A nanobody against diphthamide biosynthesis protein 3

The surface this nanobody covers on diphthamide biosynthesis protein 3, from Dikarya, has two parts: a patch formed by a pair of cysteine-bearing loops, and a tyrosine-containing stretch near the amino terminus. All structures here are computed, and each gain or loss of binding is a model's prediction, not a measurement.

Target sequence: MPVSYYDEIELEDMSYDEEKDLFHYPCPCGDRFEITRSQLKDAEDVARCPSCSLIIRVVFDPIDFEDDDEPPRNTVDTSSNSVVAAAA

Starting nanobody: QVQLVESGGGLVQPGGSLRLSCAASGSDSSFLGAGWYRQAPGKQRELVAHIYDNGGADYADSVKGRFTISRDNAKNTVYLQMNSLKPEDTAVYYCNELRVAPSHHHHGFYEVYESWGQGTQVTVSS

Backbone model:
């Protein structure tokens, strides 16, 4: 059966919650869509809102989660991390 | 399109109670969530209470323990029970509803519609 989404969102446009190890995006219901790192590693691409039935499709490259569990961390306190992907 | 009809506002003495109603009509869209907001003269509109589709609710700190948001699904009506009213609760109260329906233009997707009531005055004064 076809699945209906509220939206389709690039993973890089989602925010990361370090405490819960998940990515999230605002839900129109007032809560947020969530997808965990573990779900992305399992190649799941649906983020769900815990407070309503809406879902979004998460667009990401699954290879980013297949074989590198923990990239080196190097914190630089000079700017936003908008270019961190290029520097890491 | 969903039309929201608000009722239940009025003049009440401090310590009194009012129950606001927000009835939705005119649509085959599905309920996604609702809220009550208030705006006092010279102030910005603020969220008072929000109810999610799953029945959970959030409240502004200033009204916790005194106000309760609820929904009667059969009547398509959202309520705000306001107890222990204070003069600082004086404001115009607006209901807001979010609803979802299949998109006619984007196959496989839903559209979310936001609707507002026209507001109802609540005045708490001796």
């Amino acid at each position: 059966m076809p699945v209906s989404y509220y939206d389709e969102i690039e993973l890089e446009d989602m925010s990361y919650d370090e405490e819960k190890d998940l990515f999230h995006y605002p839900c129109p219901c007032g809560d947020r869509f969530e997808i965990t790192r573990s779900q992305l590693k399992d190649a799941e691409d649906v983020a769900r809102c815990p407070s309503c039935s809406l879902i979004i499709r998460v667009v990401f490259d699954p290879i980013d989660f297949e074989d590198d569990d923990e990239p080196p961390r190097n914190t630089v306190d000079t700017s936003s991390n908008s270019v961190v992907a290029a520097a890491a | 399109q969903v039309q929201l009809v608000e009722s239940g506002g009025g003049l009440v003495q401090p310590g009194g109670s009012l129950r606001l109603s927000c009835a939705a009509s005119g649509s085959d869209s599905s309920f996604l969530g609702a809220g009550w907001y208030r705006q006092a003269p010279g102030k910005q509109r603020e969220l008072v209470a929000h109810i999610y589709d799953n029945g959970g609710a959030d409240y502004a700190d200033s009204v916790k323990g005194r106000f309760t948001i609820s929904r009667d699904n059969a009547k398509n009506t959202v309520y705000l029970q306001m107890n222990s009213l204070k003069p600082e609760d004086t404001a115009v109260y607006y209901c807001n509803e979010l609803r979802v329906a299949p998109s006619h233009h984007h196959h496989g997707f839903y559209e979310v519609y936001e609707s507002w009531g026209q507001g109802t005055q609540v005045t708490v004064s001796s």

Numbering is sequential along each chain and follows no antibody scheme. Residues belong to the nanobody unless marked as the target's. At the start, L32 in CDR1, H50, Y52, D53 and N54 in CDR2, and L98 in CDR3 gather around the loops carrying target C29 and C52. Further along CDR3, G108, F109, Y110 and V112 meet the target's stretch from S4 to E8. Each variant is compared with the parent sequence, meaning the best design up to that point.

The first variant combines N54E, F109P and V112A. In the parent sequence, N54 hydrogen-bonds to the backbone of target P50 and S51, F109 lies against target Y5, D7 and E8, and V112 touches target Y6 and P28. The combination is predicted to weaken binding and is dropped. It yields no reliable pose. Lost hydrophobic surface in CDR3 and a new charge in CDR2 are both plausible causes, and this variant cannot separate them.

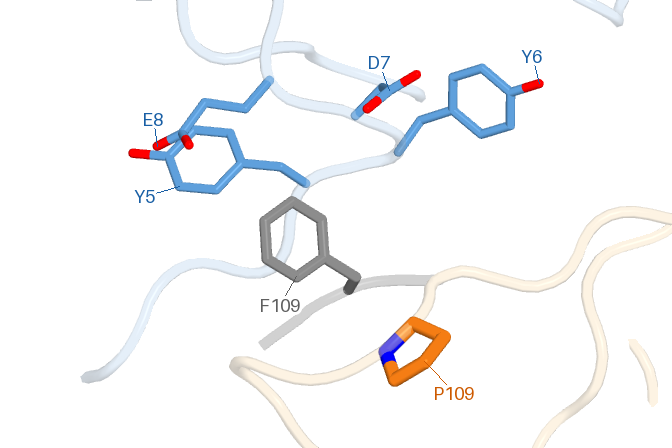
F109P laid onto the parent pose beside target Y5 to E8, with the old side chain gray, the new one orange and target residues blue. Each close-up shows one of several predicted models, with close polar atoms joined by dashes; the discussion ignores those that don't recur across predictions.

Y110Q replaces a CDR3 tyrosine that rests on target S4 and forms a main-chain hydrogen bond with target Y5. It comes out ahead in the prediction and becomes the parent sequence. Glutamine keeps those contacts and also packs against target Y5, although G108 loses its backbone bond to that residue. A slimmer, flexible side chain may fit this stretch more easily than a ring.

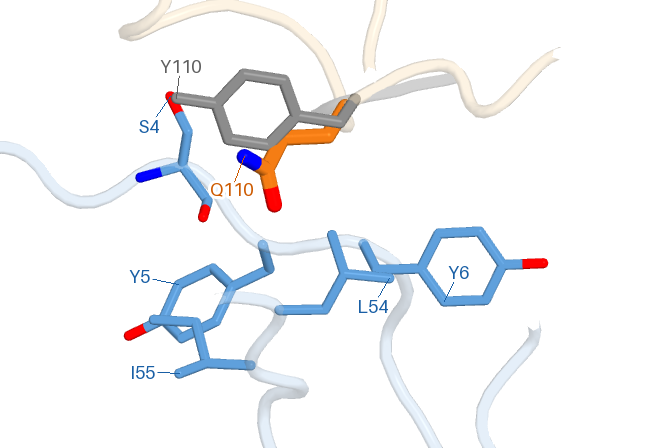
Y110Q with target S4, Y5, Y6, L54 and I55.

N54T alters the CDR2 asparagine whose side chain bonds to the backbone of target P50 while its main chain pairs with target S51. Predicted binding is essentially unchanged, and asparagine stays. Threonine retains the packing and backbone bond at target S51 but gives up the bond to P50, which suggests that this bond is dispensable, at least with another small, neutral, polar residue in place.

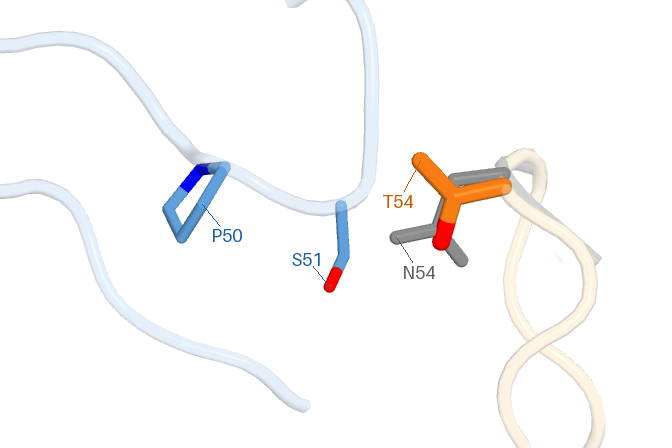
N54T beside target P50 and S51.

Y52N changes the CDR2 tyrosine that spreads over target C29, G30, D31 and S51. This is predicted to weaken binding greatly, and the tyrosine is retained. The variant cannot be placed on the target with confidence. The ring touches both cysteine loops at once, and asparagine is probably too small to bridge them.

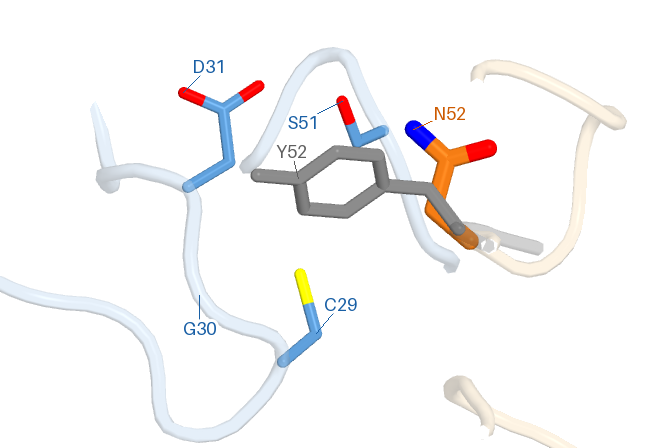
Y52N laid onto the parent pose, with target C29, G30, D31 and S51.

N54D exchanges the amide next to target P50 and S51 for a carboxylate of nearly the same shape. The variant falls far behind in the prediction and is discarded. No dependable pose emerges, but chemistry offers a reason: aspartate cannot donate a hydrogen bond, and it would bring negative charge close to a backbone carbonyl on an already acidic target. Since threonine does without the bond, the charge is the likelier problem.

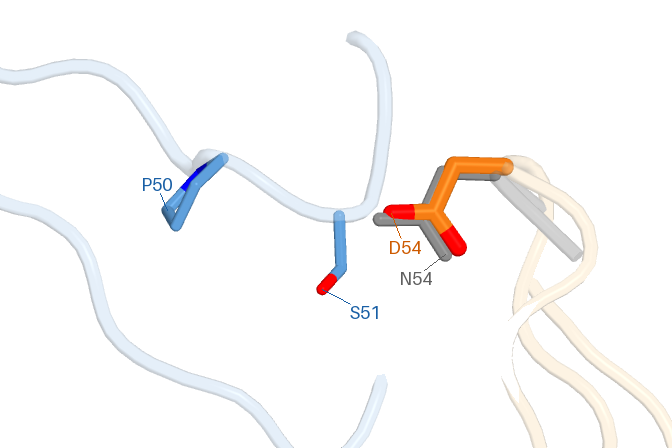
N54D laid onto the parent pose, with target P50 and S51.

L32I, Y52I and V100G come together. L32 sits against target C52 and L54, Y52 spans the cysteine loops, and V100 in CDR3 only grazes target L54. Predicted binding is much weaker, so none is kept. The pose is uncertain. Losing the ring at position 52 could be enough, given Y52N, though the other changes may contribute.

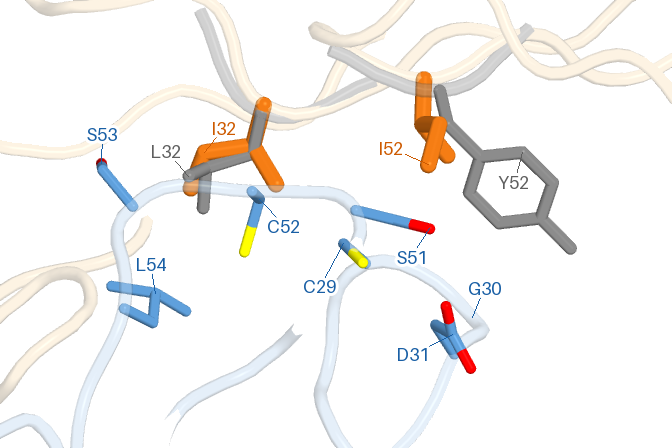
Y52I and L32I laid onto the parent pose, with target C29 to D31 and S51 to L54.

Another variant carries Y52G, N54T and S103Q. Y52 and N54 both touch target S51, while S103 in CDR3 has no consistent partner. It comes out far behind in the prediction and is set aside, with no trustworthy pose to inspect. Because N54T alone makes little difference and S103 lies outside the contacts, suspicion falls on removal of the tyrosine side chain.

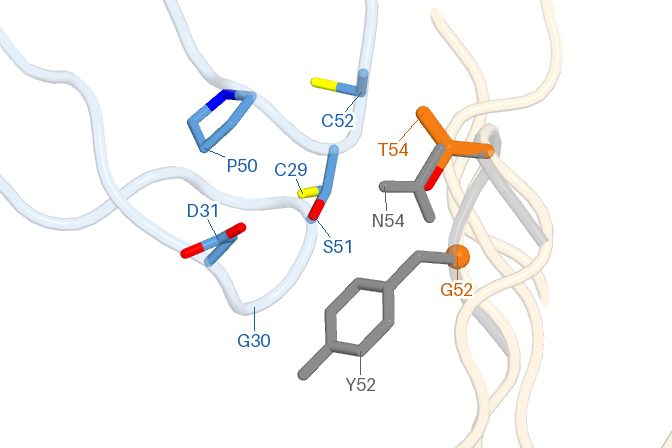
Y52G and N54T laid onto the parent pose, with target C29 to D31 and P50 to C52.

D53E adds a methylene group to a CDR2 residue that packs against target C52 and shares a backbone hydrogen bond with target S51. The change is predicted to strengthen binding greatly and enters the parent sequence. Glutamate keeps the old contacts and adds hydrogen bonds to the backbone and side chain of target S53, while L32 picks up contact with target C29. As the charge is the same, the gain probably comes from reach.

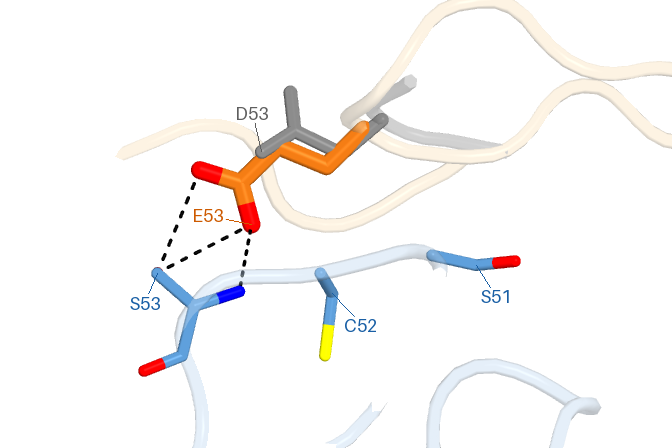
D53E with target S51, C52 and S53.

L32E puts a carboxylate where leucine nestles among target C29, C52 and L54. Binding is predicted to weaken sharply, and leucine remains. There is no reliable pose, but a charged group would likely have to shed water here with little compensation from these largely nonpolar neighbors.

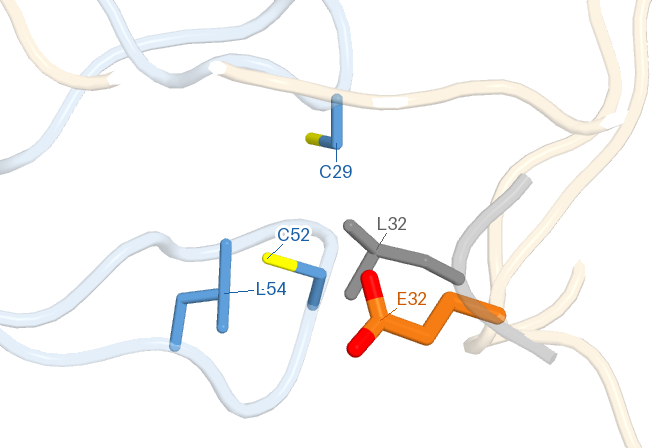
L32E laid onto the parent pose, with target C29, C52 and L54.

F109G removes the CDR3 ring that now lies along target Y5, Y6 and D7. This variant comes out behind in the prediction and is not kept. Glycine merely brushes target S4, Q110 loses its backbone bond to target Y5, and L32 leaves target C29, although V100 gains contact with target L54. The phenylalanine seems both to supply packing and to steady the neighboring main chain.

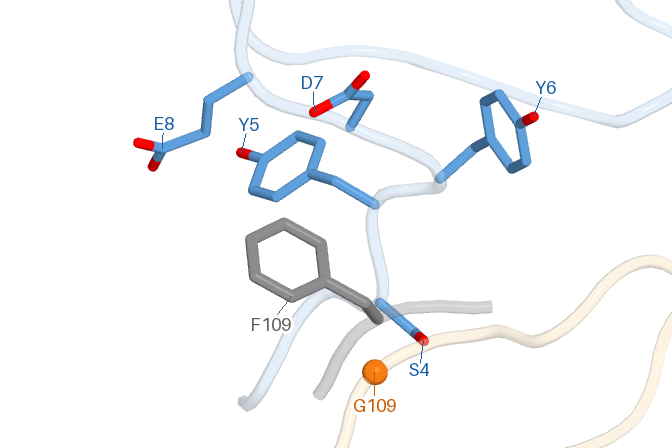
F109G along target S4 to E8.

L98R replaces a CDR3 leucine that leans on target C29. The prediction puts it level with the parent sequence, which stays as it is. Arginine trades that packing for a hydrogen bond to the backbone of target P28. Meanwhile L32 gains target P28 and V112 loses a contact with target L54, and the gains and losses appear to cancel.

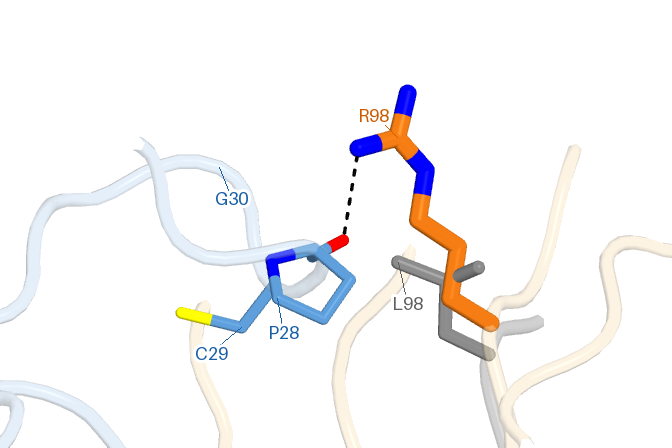
L98R beside target P28, C29 and G30.

G33A, H105Y and Q110K are applied together. G33 in CDR1 and H105 in CDR3 make no lasting contact, whereas Q110 packs against target S4 and Y5 and bonds to the backbone of target Y5 and Y6. The set is predicted to weaken binding severely and is dropped. The nanobody shifts: K110 and Y105 have no steady partner, A33 just reaches target L54, and L98 and V112 lose target C29 and L54, respectively. Q110K is the natural suspect, as the only change to a contacting residue, but it is not isolated.

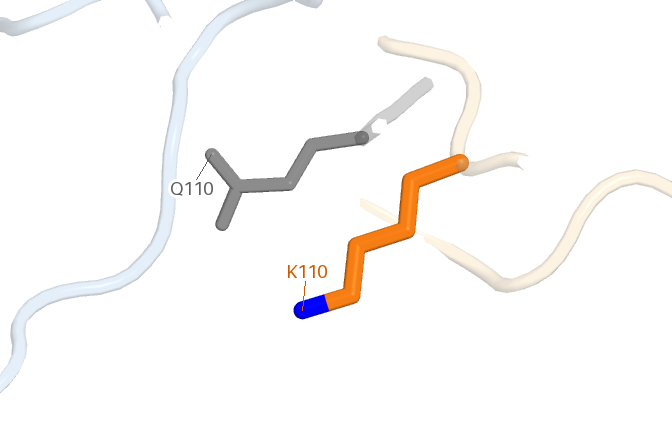
Q110K with the old binder laid onto the new pose and no target residue near enough to draw.

L32S, Y52L and G108S involve all three CDRs. L32 and Y52 cover the cysteine loops, and the backbone of G108 bonds to target S4. The variant trails far behind in the prediction, leaving the parent sequence in place. Its placement is unreliable. The result fits the earlier losses at positions 32 and 52, without showing which change matters most.

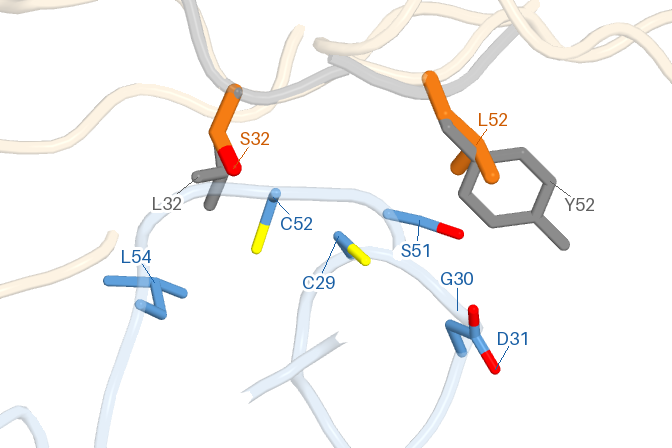
Y52L and L32S with target C29 to D31, S51, C52 and L54.

G33A by itself adds a methyl group where glycine has no regular contact. Predicted binding hardly moves, and the change is not adopted. Alanine now touches target C29 while L98 ceases to, so one contact seems to substitute for another. G33A alone therefore does not account for the loss seen when it accompanies H105Y and Q110K.

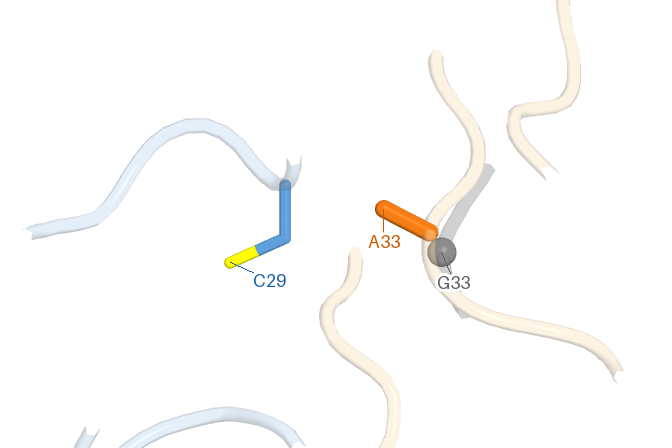
G33A beside target C29.

The next variant joins G33A and L98R with A101E in CDR3. Of the old residues, only L98 has a steady contact, with target C29. Together they are predicted to strengthen binding, and all three pass into the parent sequence. A33 packs against target C29, R98 bonds to the backbone of target P28, and L32 also reaches that proline, while V112 loses target L54. Alanine may restore the packing that arginine gives up, letting two individually neutral changes pay off. E101 has no stable contact, but a contribution from it cannot be excluded.

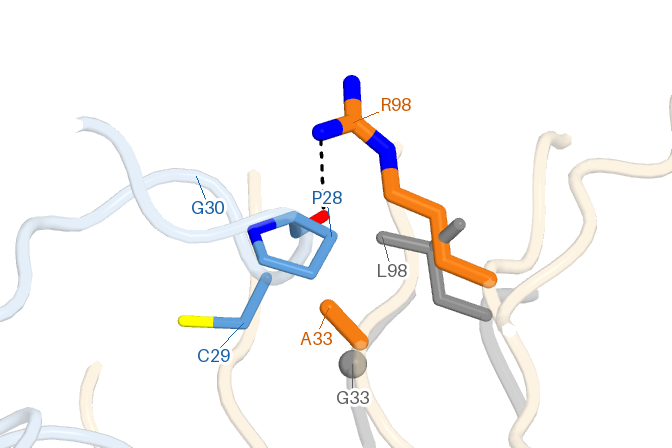
L98R and G33A with target P28, C29 and G30.

E53Y puts a ring in place of the glutamate that touches target C52 and hydrogen-bonds to target S53. It comes out far behind in the prediction, so glutamate stays. Tyrosine still meets target C52 but makes no bond to S53, supporting the inference that those polar contacts are what makes glutamate valuable.

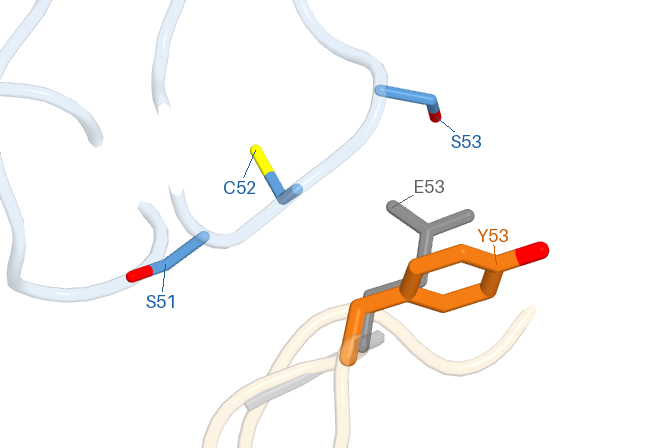
E53Y with target S51, C52 and S53.

H105Y alone changes a CDR3 histidine with no settled target partner. The prediction shows no appreciable difference, and histidine is retained. Tyrosine finds no partner either. Although the parent sequence now differs, this points further toward Q110K as the cause of the earlier shift in pose.

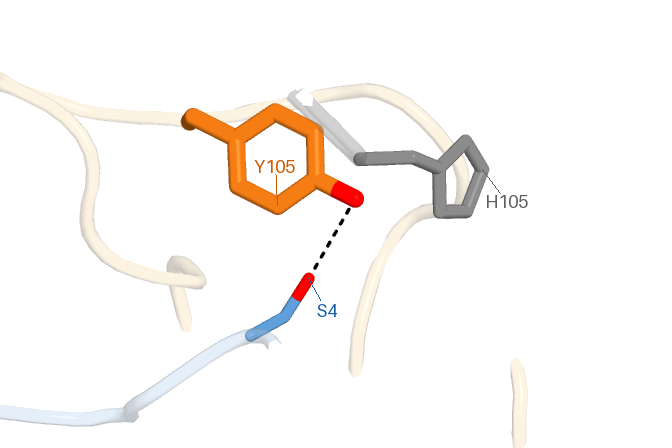
H105Y with target S4, the old binder laid onto the new pose.

N54A trims away the amide that bonds to the backbone of target P50, beside target S51. This is predicted to weaken binding and is not carried forward. Alanine keeps the contacts with target S51, and E53 gains a backbone bond there, but the bond to target P50 disappears and L32 loses target P28 and C29. Threonine lacks the same bond at no evident cost in an earlier parent sequence, so alanine's smaller size or lack of polarity may matter more than that bond itself.

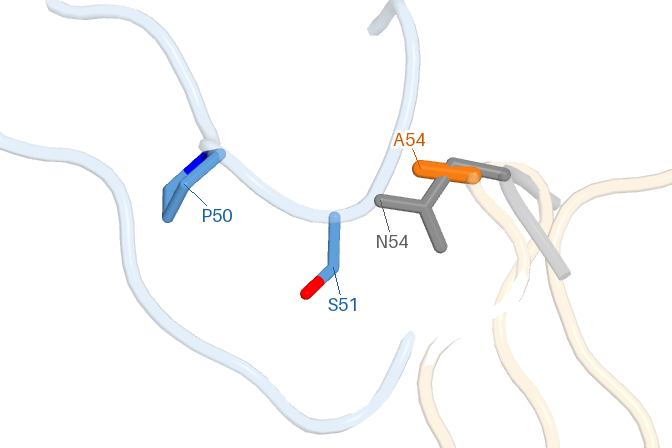
N54A beside target P50 and S51.

E53N, H105G and Q110Y are tried as a set. E53 bonds to target S53, H105 has no steady contact, and Q110 meets target S4 and Y5. Predicted binding drops steeply, and the parent sequence stands. N53 touches target C52 but makes no bond to S53, G105 remains unengaged, and Y110 packs against target S4 and Y5 with the backbone bond intact. The shorter side chain at position 53 is the likeliest cause, though undoing Y110Q may add to it.

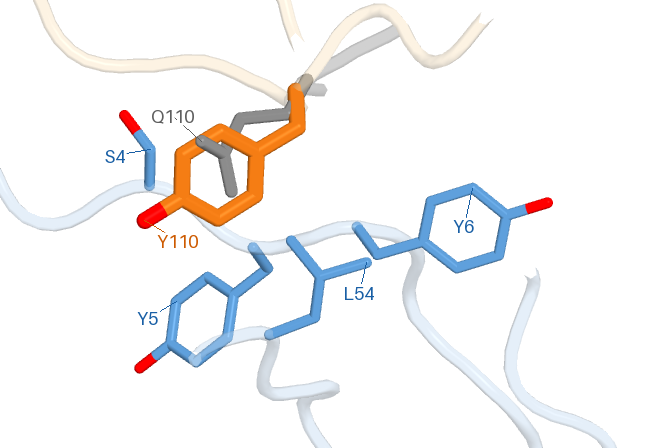
Q110Y with target S4, Y5, Y6 and L54.

The best design overall carries G33A, D53E, L98R, A101E and Y110Q. It is predicted to bind far more strongly than the starting nanobody, and its interface is modelled with confidence.

Final sequence: QVQLVESGGGLVQPGGSLRLSCAASGSDSSFLAAGWYRQAPGKQRELVAHIYENGGADYADSVKGRFTISRDNAKNTVYLQMNSLKPEDTAVYYCNERRVEPSHHHHGFQEVYESWGQGTQVTVSS

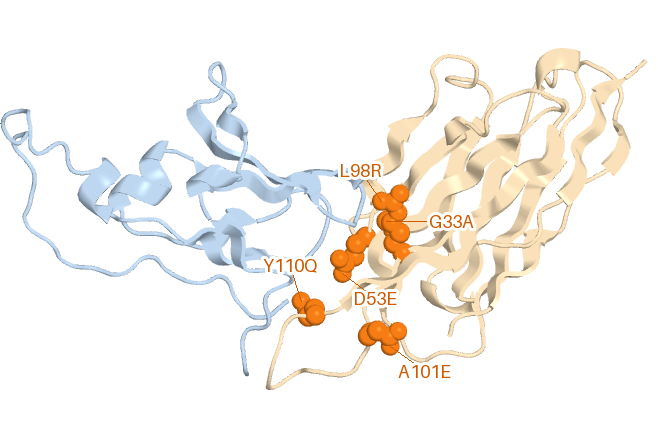
The whole final complex, with the target pale blue, the binder pale orange and side chains that differ from the start as orange spheres.

On this target, the predictions favor a binder that covers the cysteine loops with nonpolar surface and places hydrogen bonds around them. Leucine at position 32 lies on target P28, C29, C52 and L54, tyrosine at 52 bridges the loops, and glutamate at 53 is long enough to bond with target S53. Position 54 suits a small, neutral, polar residue such as asparagine or threonine. Alanine at 33 and arginine at 98 are favored in a combination that includes E101, though neither helps alone. H50 bonds to the backbone of target C29, but its importance is untested. Along the target's amino-terminal stretch, the preferred residues are phenylalanine at 109 and glutamine at 110, with V112 packing nearby.

The predictions argue against negative charge at 32 or 54, against losing the ring at 52 or 109, and against side chains at 53 that fail to bond with target S53. With less certainty, they also disfavor lysine at 110.